Client: The target is a cadherin repeat domain-containing protein from Aliivibrio fischeri, possibly a single domain of it.

Its sequence: MGPVTDSNTAENTLSENAEVGTVVNITGLAVDPDGDEVSYKLSDADIAKGLFAIDATTGVVTLIGNLDHEVADSHSITIIATSTDGSTSQESFEITVTDADG

The starting antibody Fv: VH: QVQLQQSGPRLVRPSQTLSLTCAISGDSIDSRVSILSWIRQSPSRGLEWLGRTYNSPYFEDDYAVSVKSRITVNPDTSRNQFTLQLNSVTPEDTALYYCARLVAEDEDYDHLGEYWGQGTLVTVSS VL: QSALTQPASVSGSPGQSITISCTGTSSDIGAFDEVSWYQQHPDKAPKVLLYEVSKRLSGVSSRFSGSKSGNTASLTISGLQAEDQADYHCSSDNVNFERVFGGGTKLTVL

Structure prediction before any mutation:
Amino acid sequence: MGPVTDSNTAENTLSENAEVGTVVNITGLAVDPDGDEVSYKLSDADIAKGLFAIDATTGVVTLIGNLDHEVADSHSITIIATSTDGSTSQESFEITVTDADG
Amino acid sequence: QVQLQQSGPRLVRPSQTLSLTCAISGDSIDSRVSILSWIRQSPSRGLEWLGRTYNSPYFEDDYAVSVKSRITVNPDTSRNQFTLQLNSVTPEDTALYYCARLVAEDEDYDHLGEYWGQGTLVTVSS
Amino acid sequence: QSALTQPASVSGSPGQSITISCTGTSSDIGAFDEVSWYQQHPDKAPKVLLYEVSKRLSGVSSRFSGSKSGNTASLTISGLQAEDQADYHCSSDNVNFERVFGGGTKLTVL
Repeated sequence: MGPVTDSNTAENTLSENAEVGTVVNITGLAVDPDGDEVSYKLSDADIAKGLFAIDATTGVVTLIGNLDHEVADSHSITIIATSTDGSTSQESFEITVTDADG
Repeated sequence: QVQLQQSGPRLVRPSQTLSLTCAISGDSIDSRVSILSWIRQSPSRGLEWLGRTYNSPYFEDDYAVSVKSRITVNPDTSRNQFTLQLNSVTPEDTALYYCARLVAEDEDYDHLGEYWGQGTLVTVSS
Repeated sequence: QSALTQPASVSGSPGQSITISCTGTSSDIGAFDEVSWYQQHPDKAPKVLLYEVSKRLSGVSSRFSGSKSGNTASLTISGLQAEDQADYHCSSDNVNFERVFGGGTKLTVL
């Protein structure tokens, strides 16, 4: 299986005021050279933080919790890919949180 | 303080359903996404993970392949607890059963906590 | 038979450092950095020390450190103390997202 990449070319940036359900501009992509189906998951530590989720089929990352720039101005997520033949790949991605001007 | 308190029967007959409950105090089960797990321990097999639920619509539950056809882990937010159901038990299911919860402990997400129940020894025999 | 192999026992003297190994297949431990280490005293539930190979949980002493190379993870305990005498377990998520455990290591502090 090839490495997990971000197939979304937009910046990995969210406003701290982004609403739950906002698509984060990260789409995990790993290619199995034999054409086996690939599924995606976040690490358990990232899941427990309760901020992001990933669609197991599309690799699209979405916001599921509230951001606060004063608490953290960036977050790292680890995307794990597996194929039906058992091969795996993982990679970490940074998400930048911007301060909302008042 | 967060504490996990287990309850359930200590003796179960073969072919019956084993049901255990894990009650959480000191925190709400649904205050944030958390990982709610059951693990068992026996002299012959050591520690054995059985499954987890995330108590969230965003994540699918996972179960060990060895028990997947017989197991359910269910959150009960109204009682601040979660349960294990293991159907069709055999003597090989005799073990010390633990519940566990992994959760972020602070708002900046730099600190994770994992809390375990006290253990419930379950014997499966006639 | 456990999916991960640990030595059955390790011993050390107070003040020394010891290392406990945890080895498995690429599918059981080599694929991901999801290794955890647990301390278990007699008649007590396991207590998590480390997760994601080397990250300490809140309140865990910096005397506990972890590393992984290839298919082998290691727990190092520096400055051994009498209360470190316990069983130590490793775990990892395998390629099927099942949590697998080692057989455990009994640490004796002499």

Where is the site?

Consultant: It spans a short helical stretch around target D44 to K49 and neighbouring strands that carry target K41, I80, T82 and T88. Broadly, the heavy chain covers the helix and the light chain covers those strands. Numbering is sequential along each chain. Every structure and outcome here is a computational prediction, judged at the interface rather than measured.

Client: I'm thinking about heavy-chain Y54→K. Is it worth it?

Consultant: Not for binding; no change is expected. This CDR-H2 tyrosine rests against target I47, and so does the lysine. Its long hydrocarbon stem can probably stand in for the ring. The starting design remains the running best.

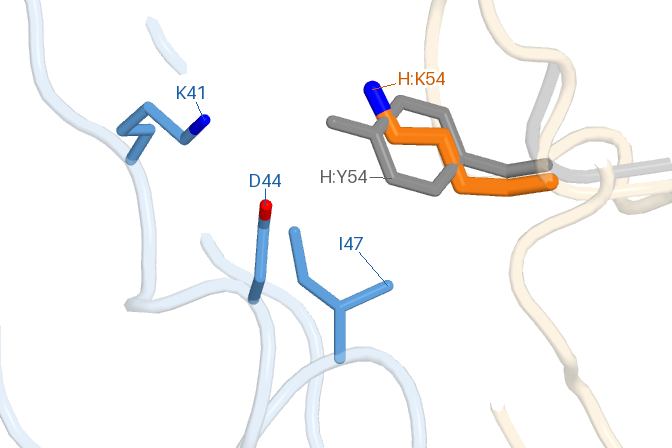
Heavy-chain Y54→K, with the old side chain gray, the new one orange, and target K41, D44 and I47 blue. Throughout, dashed lines are the polar contacts of just the one model drawn; the text goes by what most predictions agree on, which may be fewer bonds.

Client: Before I order heavy-chain Y109→E, does it hurt binding?

Consultant: No, it is predicted to be essentially neutral. The CDR-H3 tyrosine lies against target K49 and L51, whereas glutamate finds no lasting partner, even in that lysine. Light-chain F97 also loses touch with target I80. These contacts appear dispensable, but the mutation is not kept.

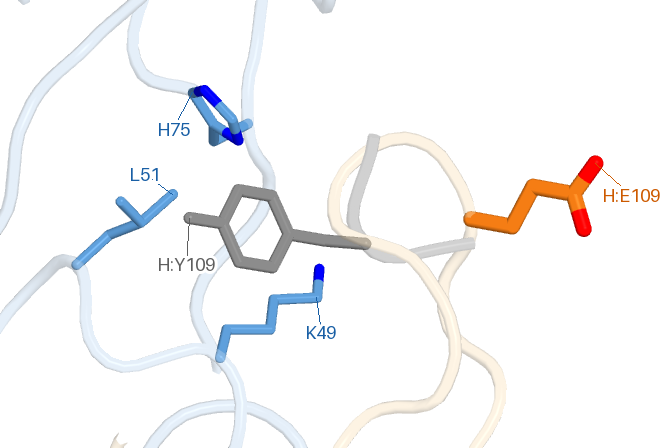
Heavy-chain Y109→E with target K49, L51 and H75.

Client: Does light-chain A31→G give the target a stronger partner than the running best?

Consultant: Yes, a stronger partner is predicted. Alanine in CDR-L1 leans on target T88, while glycine makes a backbone hydrogen bond to it. Nearby, light-chain D33 gains backbone and side-chain hydrogen bonds with target Q90, and heavy-chain Y109 picks up target H75. Removing the methyl group plausibly lets the loop settle against the strand. This variant becomes the running best.

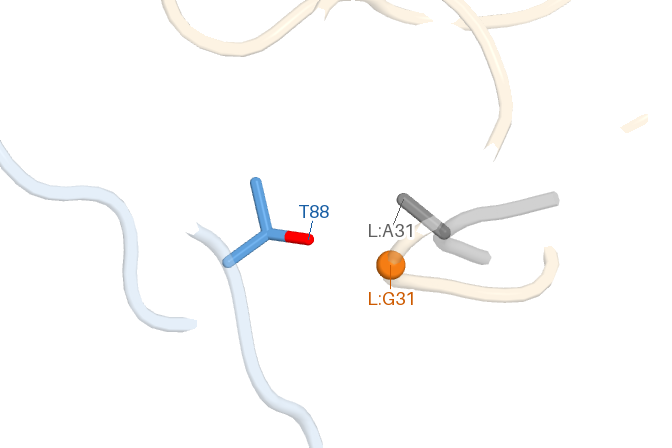
Light-chain A31→G with target T88.

Client: Can heavy-chain V33→S together with heavy-chain Y58→M be regarded as beneficial?

Consultant: No, the pair is predicted to be detrimental. In CDR-H1, valine's nonpolar contact with target I47 and G50 gives way to a serine hydrogen bond to the I47 backbone. In CDR-H2, methionine meets target I64 as tyrosine does. Heavy-chain Y109 also loses target H75. The new bond may not repay the lost packing, but neither mutation can be blamed alone. Both are dropped.

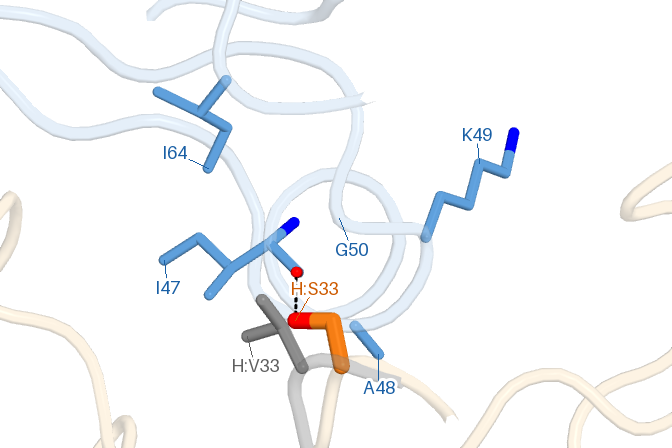
Heavy-chain V33→S with target I47, A48, K49, G50 and I64.

Client: Could you say whether heavy-chain E60→L is favourable for binding?

Consultant: It is computed to be neither favourable nor harmful. Neither side chain at this CDR-H2 position keeps in contact with the target, which probably explains why exchanging a charge for a hydrophobic group matters so little. Glutamate stays.

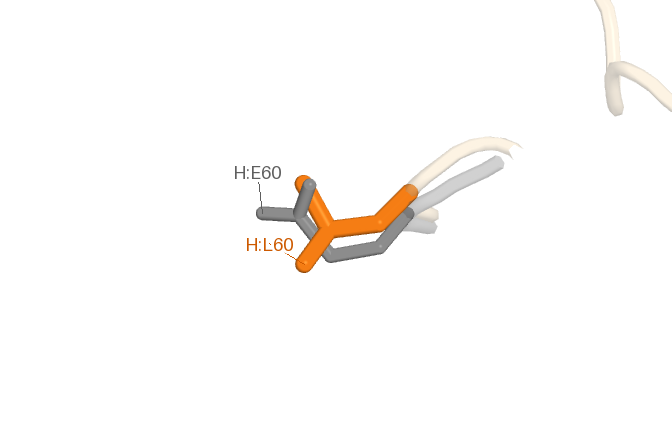
Heavy-chain E60→L, with no target residue close enough to be drawn.

Client: Is light-chain D33→N worth making?

Consultant: Not for binding, which is expected to stay level. Asparagine preserves this CDR-L1 residue's backbone hydrogen bond and packing with target Q90, but loses the side-chain hydrogen bond. That suggests neither this bond nor the negative charge is essential. The running best keeps aspartate.

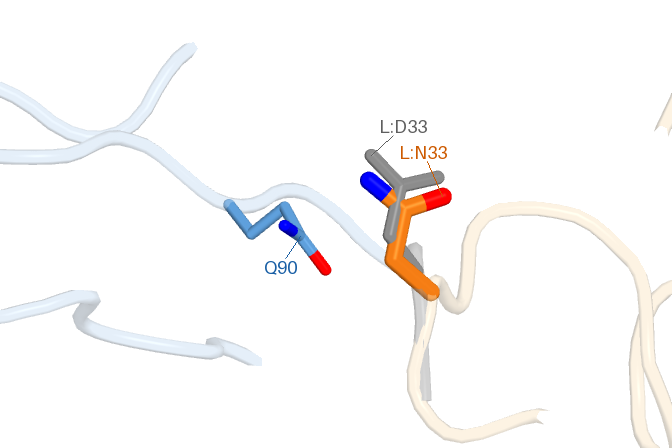
Light-chain D33→N with target Q90.

Client: Would heavy-chain L112→Y hurt binding if I ordered it?

Consultant: No, the prediction is essentially neutral. Leucine in CDR-H3 touches target A45, and the larger tyrosine extends to target A48 too, while light-chain D33 stops packing against target Q90. Alanines offer little surface to bury, so the extra reach may be worth little. Leucine stays.

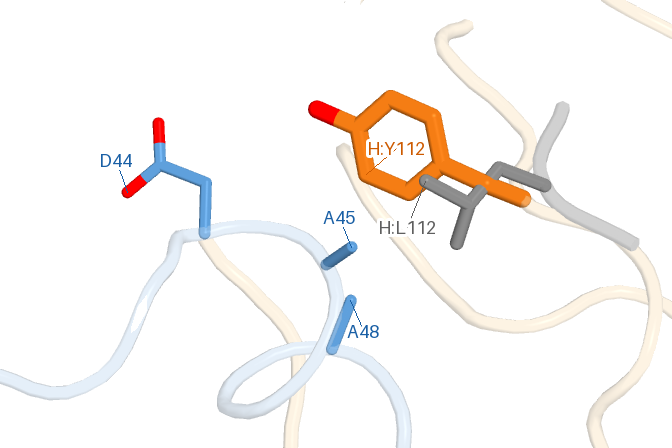
Heavy-chain L112→Y with target D44, A45 and A48.

Client: Does heavy-chain L102→F make a stronger partner than the running best?

Consultant: No, an equivalent one is predicted. In the running best, this CDR-H3 leucine sits against target D44. Phenylalanine spreads across target D44, A45 and A48. There seems to be room for a ring, but covering more of the helix brings no evident reward, and the mutation is left out.

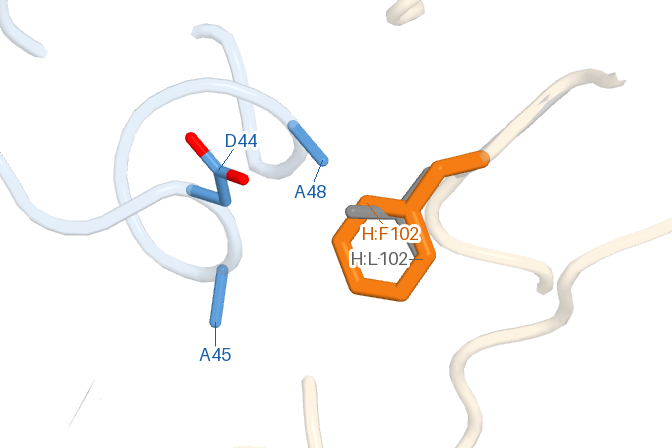
Heavy-chain L102→F with target D44, A45 and A48.

Client: Can light-chain F97→Y be considered beneficial for engaging the target?

Consultant: No, it is modelled as inconsequential. The CDR-L3 phenylalanine contacts target Y40, K41 and T82. Tyrosine gives up Y40 and adds hydrogen bonds to target T82 and to the side chain and backbone of target S39. Heavy-chain R52 also no longer sits near the like charge of target K41. The new bonds may merely repay the cost of taking a hydroxyl out of water. Phenylalanine stays.

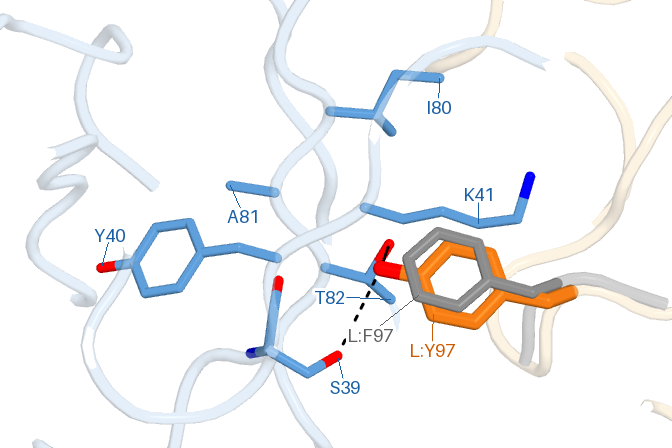
Light-chain F97→Y with target S39, Y40, K41 and T82.

Client: Is heavy-chain F59→Y with heavy-chain E107→F a favourable change?

Consultant: It is predicted to be neutral. In CDR-H2, tyrosine retains the ring's contacts with target I47, A53 and I64 and adds a hydrogen bond to the backbone of target F52. Heavy-chain position 107, in CDR-H3, only grazes target V71 with either side chain, so it may be too peripheral to matter. Neither mutation is carried forward.

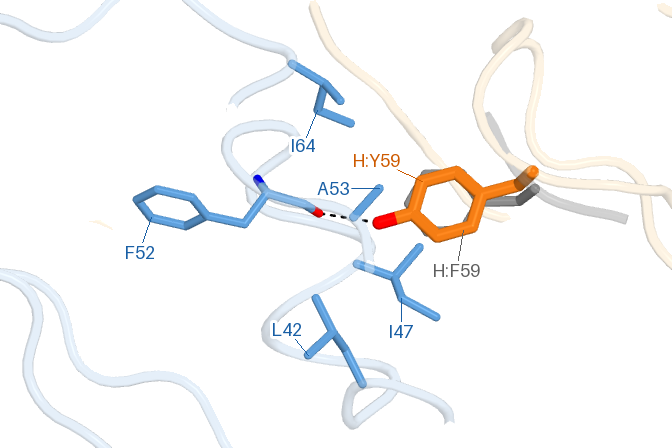
Heavy-chain F59→Y with target I47, F52, A53 and I64.

Client: I'm considering heavy-chain I35→F. Is it worthwhile?

Consultant: Not for binding; no gain is expected. This CDR-H1 isoleucine meets target D44 and I47, and phenylalanine adds target A48. Elsewhere, heavy-chain R52 is no longer close to target K41, but light-chain D33 loses its backbone hydrogen bond and packing with target Q90. Gains and losses may cancel. The running best is unchanged.

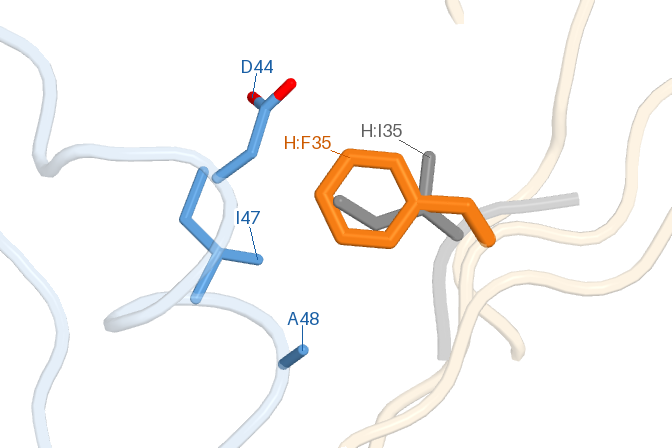
Heavy-chain I35→F with target D44, I47 and A48.

Client: Before light-chain F97→L goes on the order sheet, does it hurt binding?

Consultant: No, predicted binding is about the same. Leucine holds on to target K41 but lacks the ring's contacts with target Y40 and T82. Light-chain V95 loses its backbone hydrogen bond to target T82, and the close approach of heavy-chain R52 to target K41 disappears. With tyrosine also neutral, this position looks tolerant. Phenylalanine is retained.

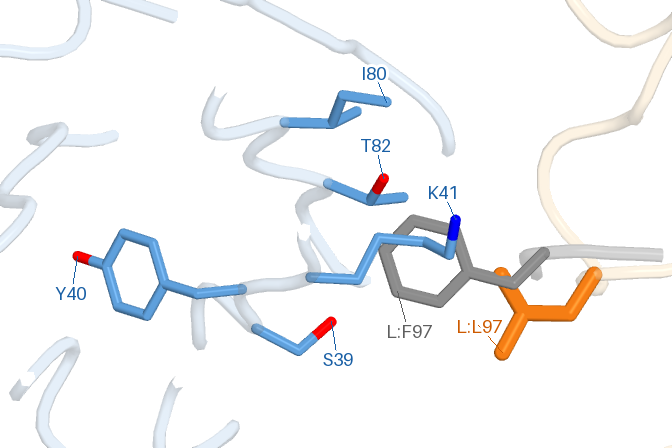
Light-chain F97→L with target Y40, K41 and T82.

Client: Would light-chain G31→Y give the target a stronger partner?

Consultant: No, a far weaker one is predicted. Tyrosine lies against target T88, but glycine's backbone hydrogen bond is gone, and light-chain D33 loses its hydrogen bonds and packing with target Q90. Alanine also does worse than glycine here, so the likely explanation is that a side chain holds CDR-L1 away from the strand. Glycine stays.

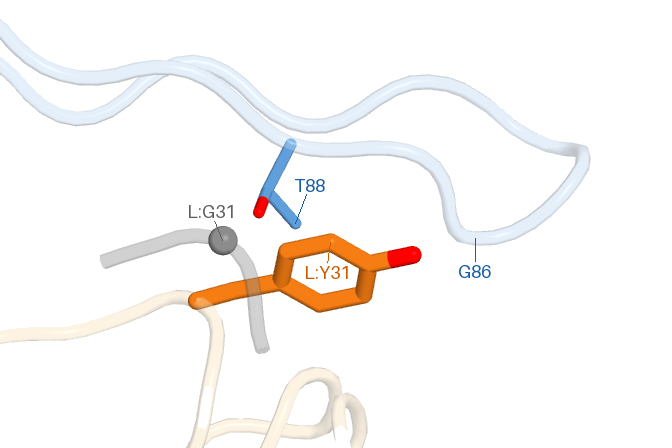
Light-chain G31→Y with target G86 and T88.

Client: Can heavy-chain F59→Y on its own be regarded as beneficial?

Consultant: No, its computed effect is negligible. Either ring covers the hydrophobic patch of target I47, A53 and I64, and tyrosine again donates a hydrogen bond to the target F52 backbone. That bond probably just replaces one with water. The running best keeps phenylalanine.

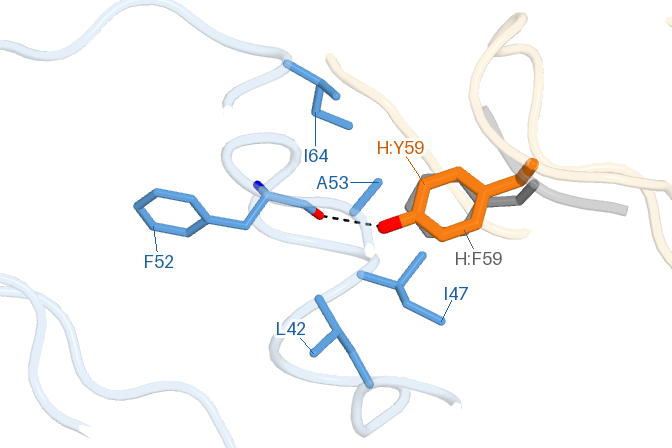
Heavy-chain F59→Y with target L42, I47, F52, A53 and I64.

Client: Could you say whether light-chain F32→L with light-chain V95→S is favourable?

Consultant: Yes, it is predicted to be favourable. In CDR-L1, leucine keeps the contacts with target I80 and T88 and gives up target Q90. In CDR-L3, serine keeps the backbone hydrogen bond to target T82 and the contact with target G86, but sheds valine's packing against T82 and T88. Heavy-chain Y54 gains a hydrogen bond to target K41. Smaller side chains may let the Fv seat better, though the credit cannot be divided. Both mutations join the running best.

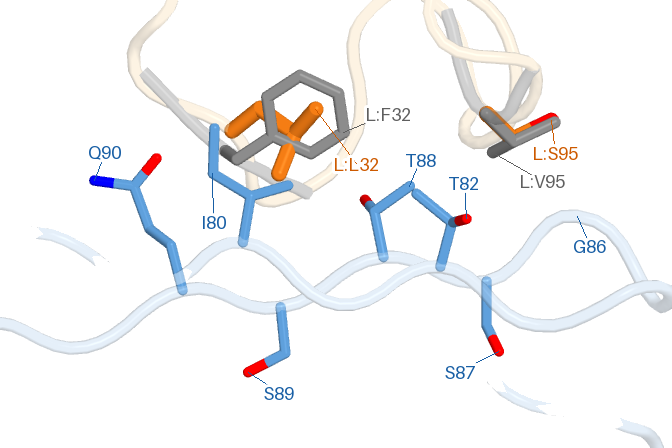
Light-chain F32→L and V95→S with target I80, T82, G86, T88 and Q90.

Client: What about heavy-chain V33→I with light-chain N96→G? Worth it?

Consultant: Not for binding; no change is expected. Isoleucine covers target I47 and G50 as valine does, and light-chain position 96, in CDR-L3, has no persistent target contact either way. Heavy-chain D62 gains a salt bridge with target K41, and the contacts do not explain why that brings no benefit. Neither mutation is kept.

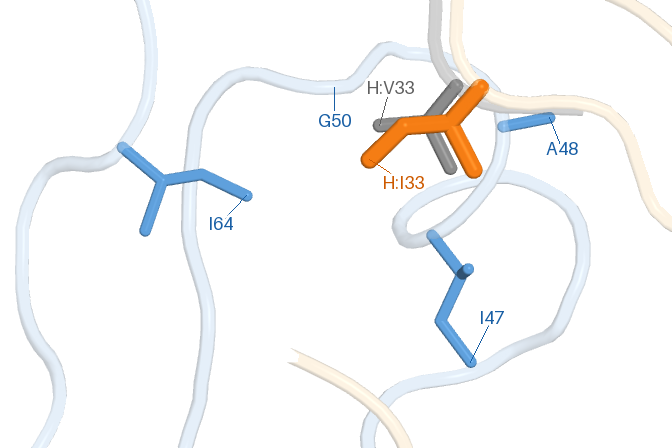
Heavy-chain V33→I with target I47, A48, G50 and I64.

Client: Before I order light-chain S27→L with light-chain L32→F, does the pair hurt binding?

Consultant: Yes, binding is predicted to suffer. Both lie in CDR-L1. Leucine touches target G86 as serine does, while the restored phenylalanine adds target T82 to I80 and T88. Light-chain F97 gains target Y40. However, heavy-chain Y54 loses its hydrogen bond to target K41, and light-chain D33 loses its backbone bond to target Q90. Added bulk may disturb the seating, although neither mutation is isolated. Both are discarded.

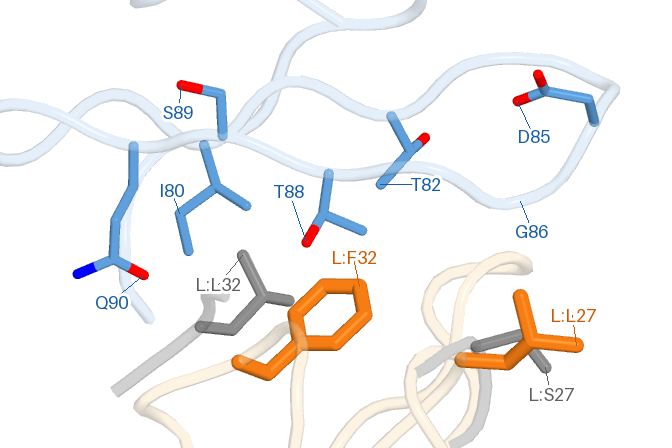
Light-chain L32→F and S27→L with target I80, T82, G86, T88 and Q90.

Client: Which design is best overall?

Consultant: The one carrying light-chain A31→G, F32→L and V95→S, with the heavy chain unchanged. It is predicted to bind far better than the start, and its interface is modelled with confidence.

Its sequence: VH: QVQLQQSGPRLVRPSQTLSLTCAISGDSIDSRVSILSWIRQSPSRGLEWLGRTYNSPYFEDDYAVSVKSRITVNPDTSRNQFTLQLNSVTPEDTALYYCARLVAEDEDYDHLGEYWGQGTLVTVSS VL: QSALTQPASVSGSPGQSITISCTGTSSDIGGLDEVSWYQQHPDKAPKVLLYEVSKRLSGVSSRFSGSKSGNTASLTISGLQAEDQADYHCSSDNSNFERVFGGGTKLTVL

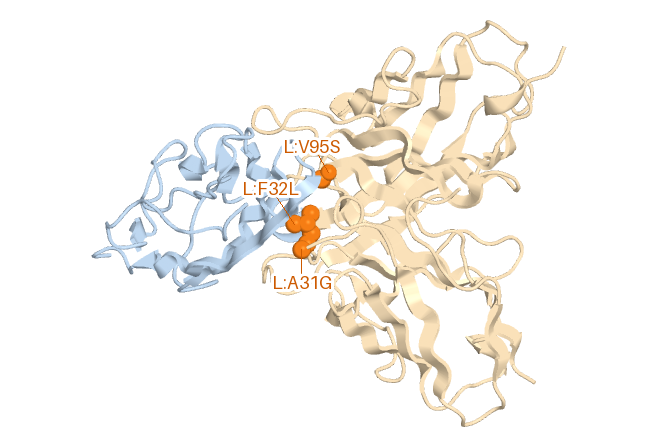
The whole final complex, with the target pale blue, the binder pale orange and the side chains that differ from the start as orange spheres.

Client: So what does this target want from a binder?

Consultant: The predictions favour compact light-chain residues along the target strands from I80 to Q90. The clearest case is glycine at light-chain 31, whose backbone bonds to target T88 while light-chain D33 engages target Q90. Leucine at light-chain 32 and serine at light-chain 95 are favoured as a pair, covering target I80 and T88 and preserving a backbone bond to target T82.

Around target I47, A53 and I64, the modelled interface rests on nonpolar side chains: valine or isoleucine at heavy-chain 33, and phenylalanine or tyrosine at heavy-chain 59. Among the polar contacts, heavy-chain Y54 hydrogen-bonds to target K41, and light-chain R99 forms a salt bridge with target D44, though no variant tests that arginine.

The predictions argue most strongly against bulk at light-chain 31. They also disfavour leucine at light-chain 27 combined with phenylalanine at light-chain 32, and serine at heavy-chain 33 combined with methionine at heavy-chain 58. Larger rings over the helix and extra hydroxyl groups are tolerated, but add contacts without improving predicted binding.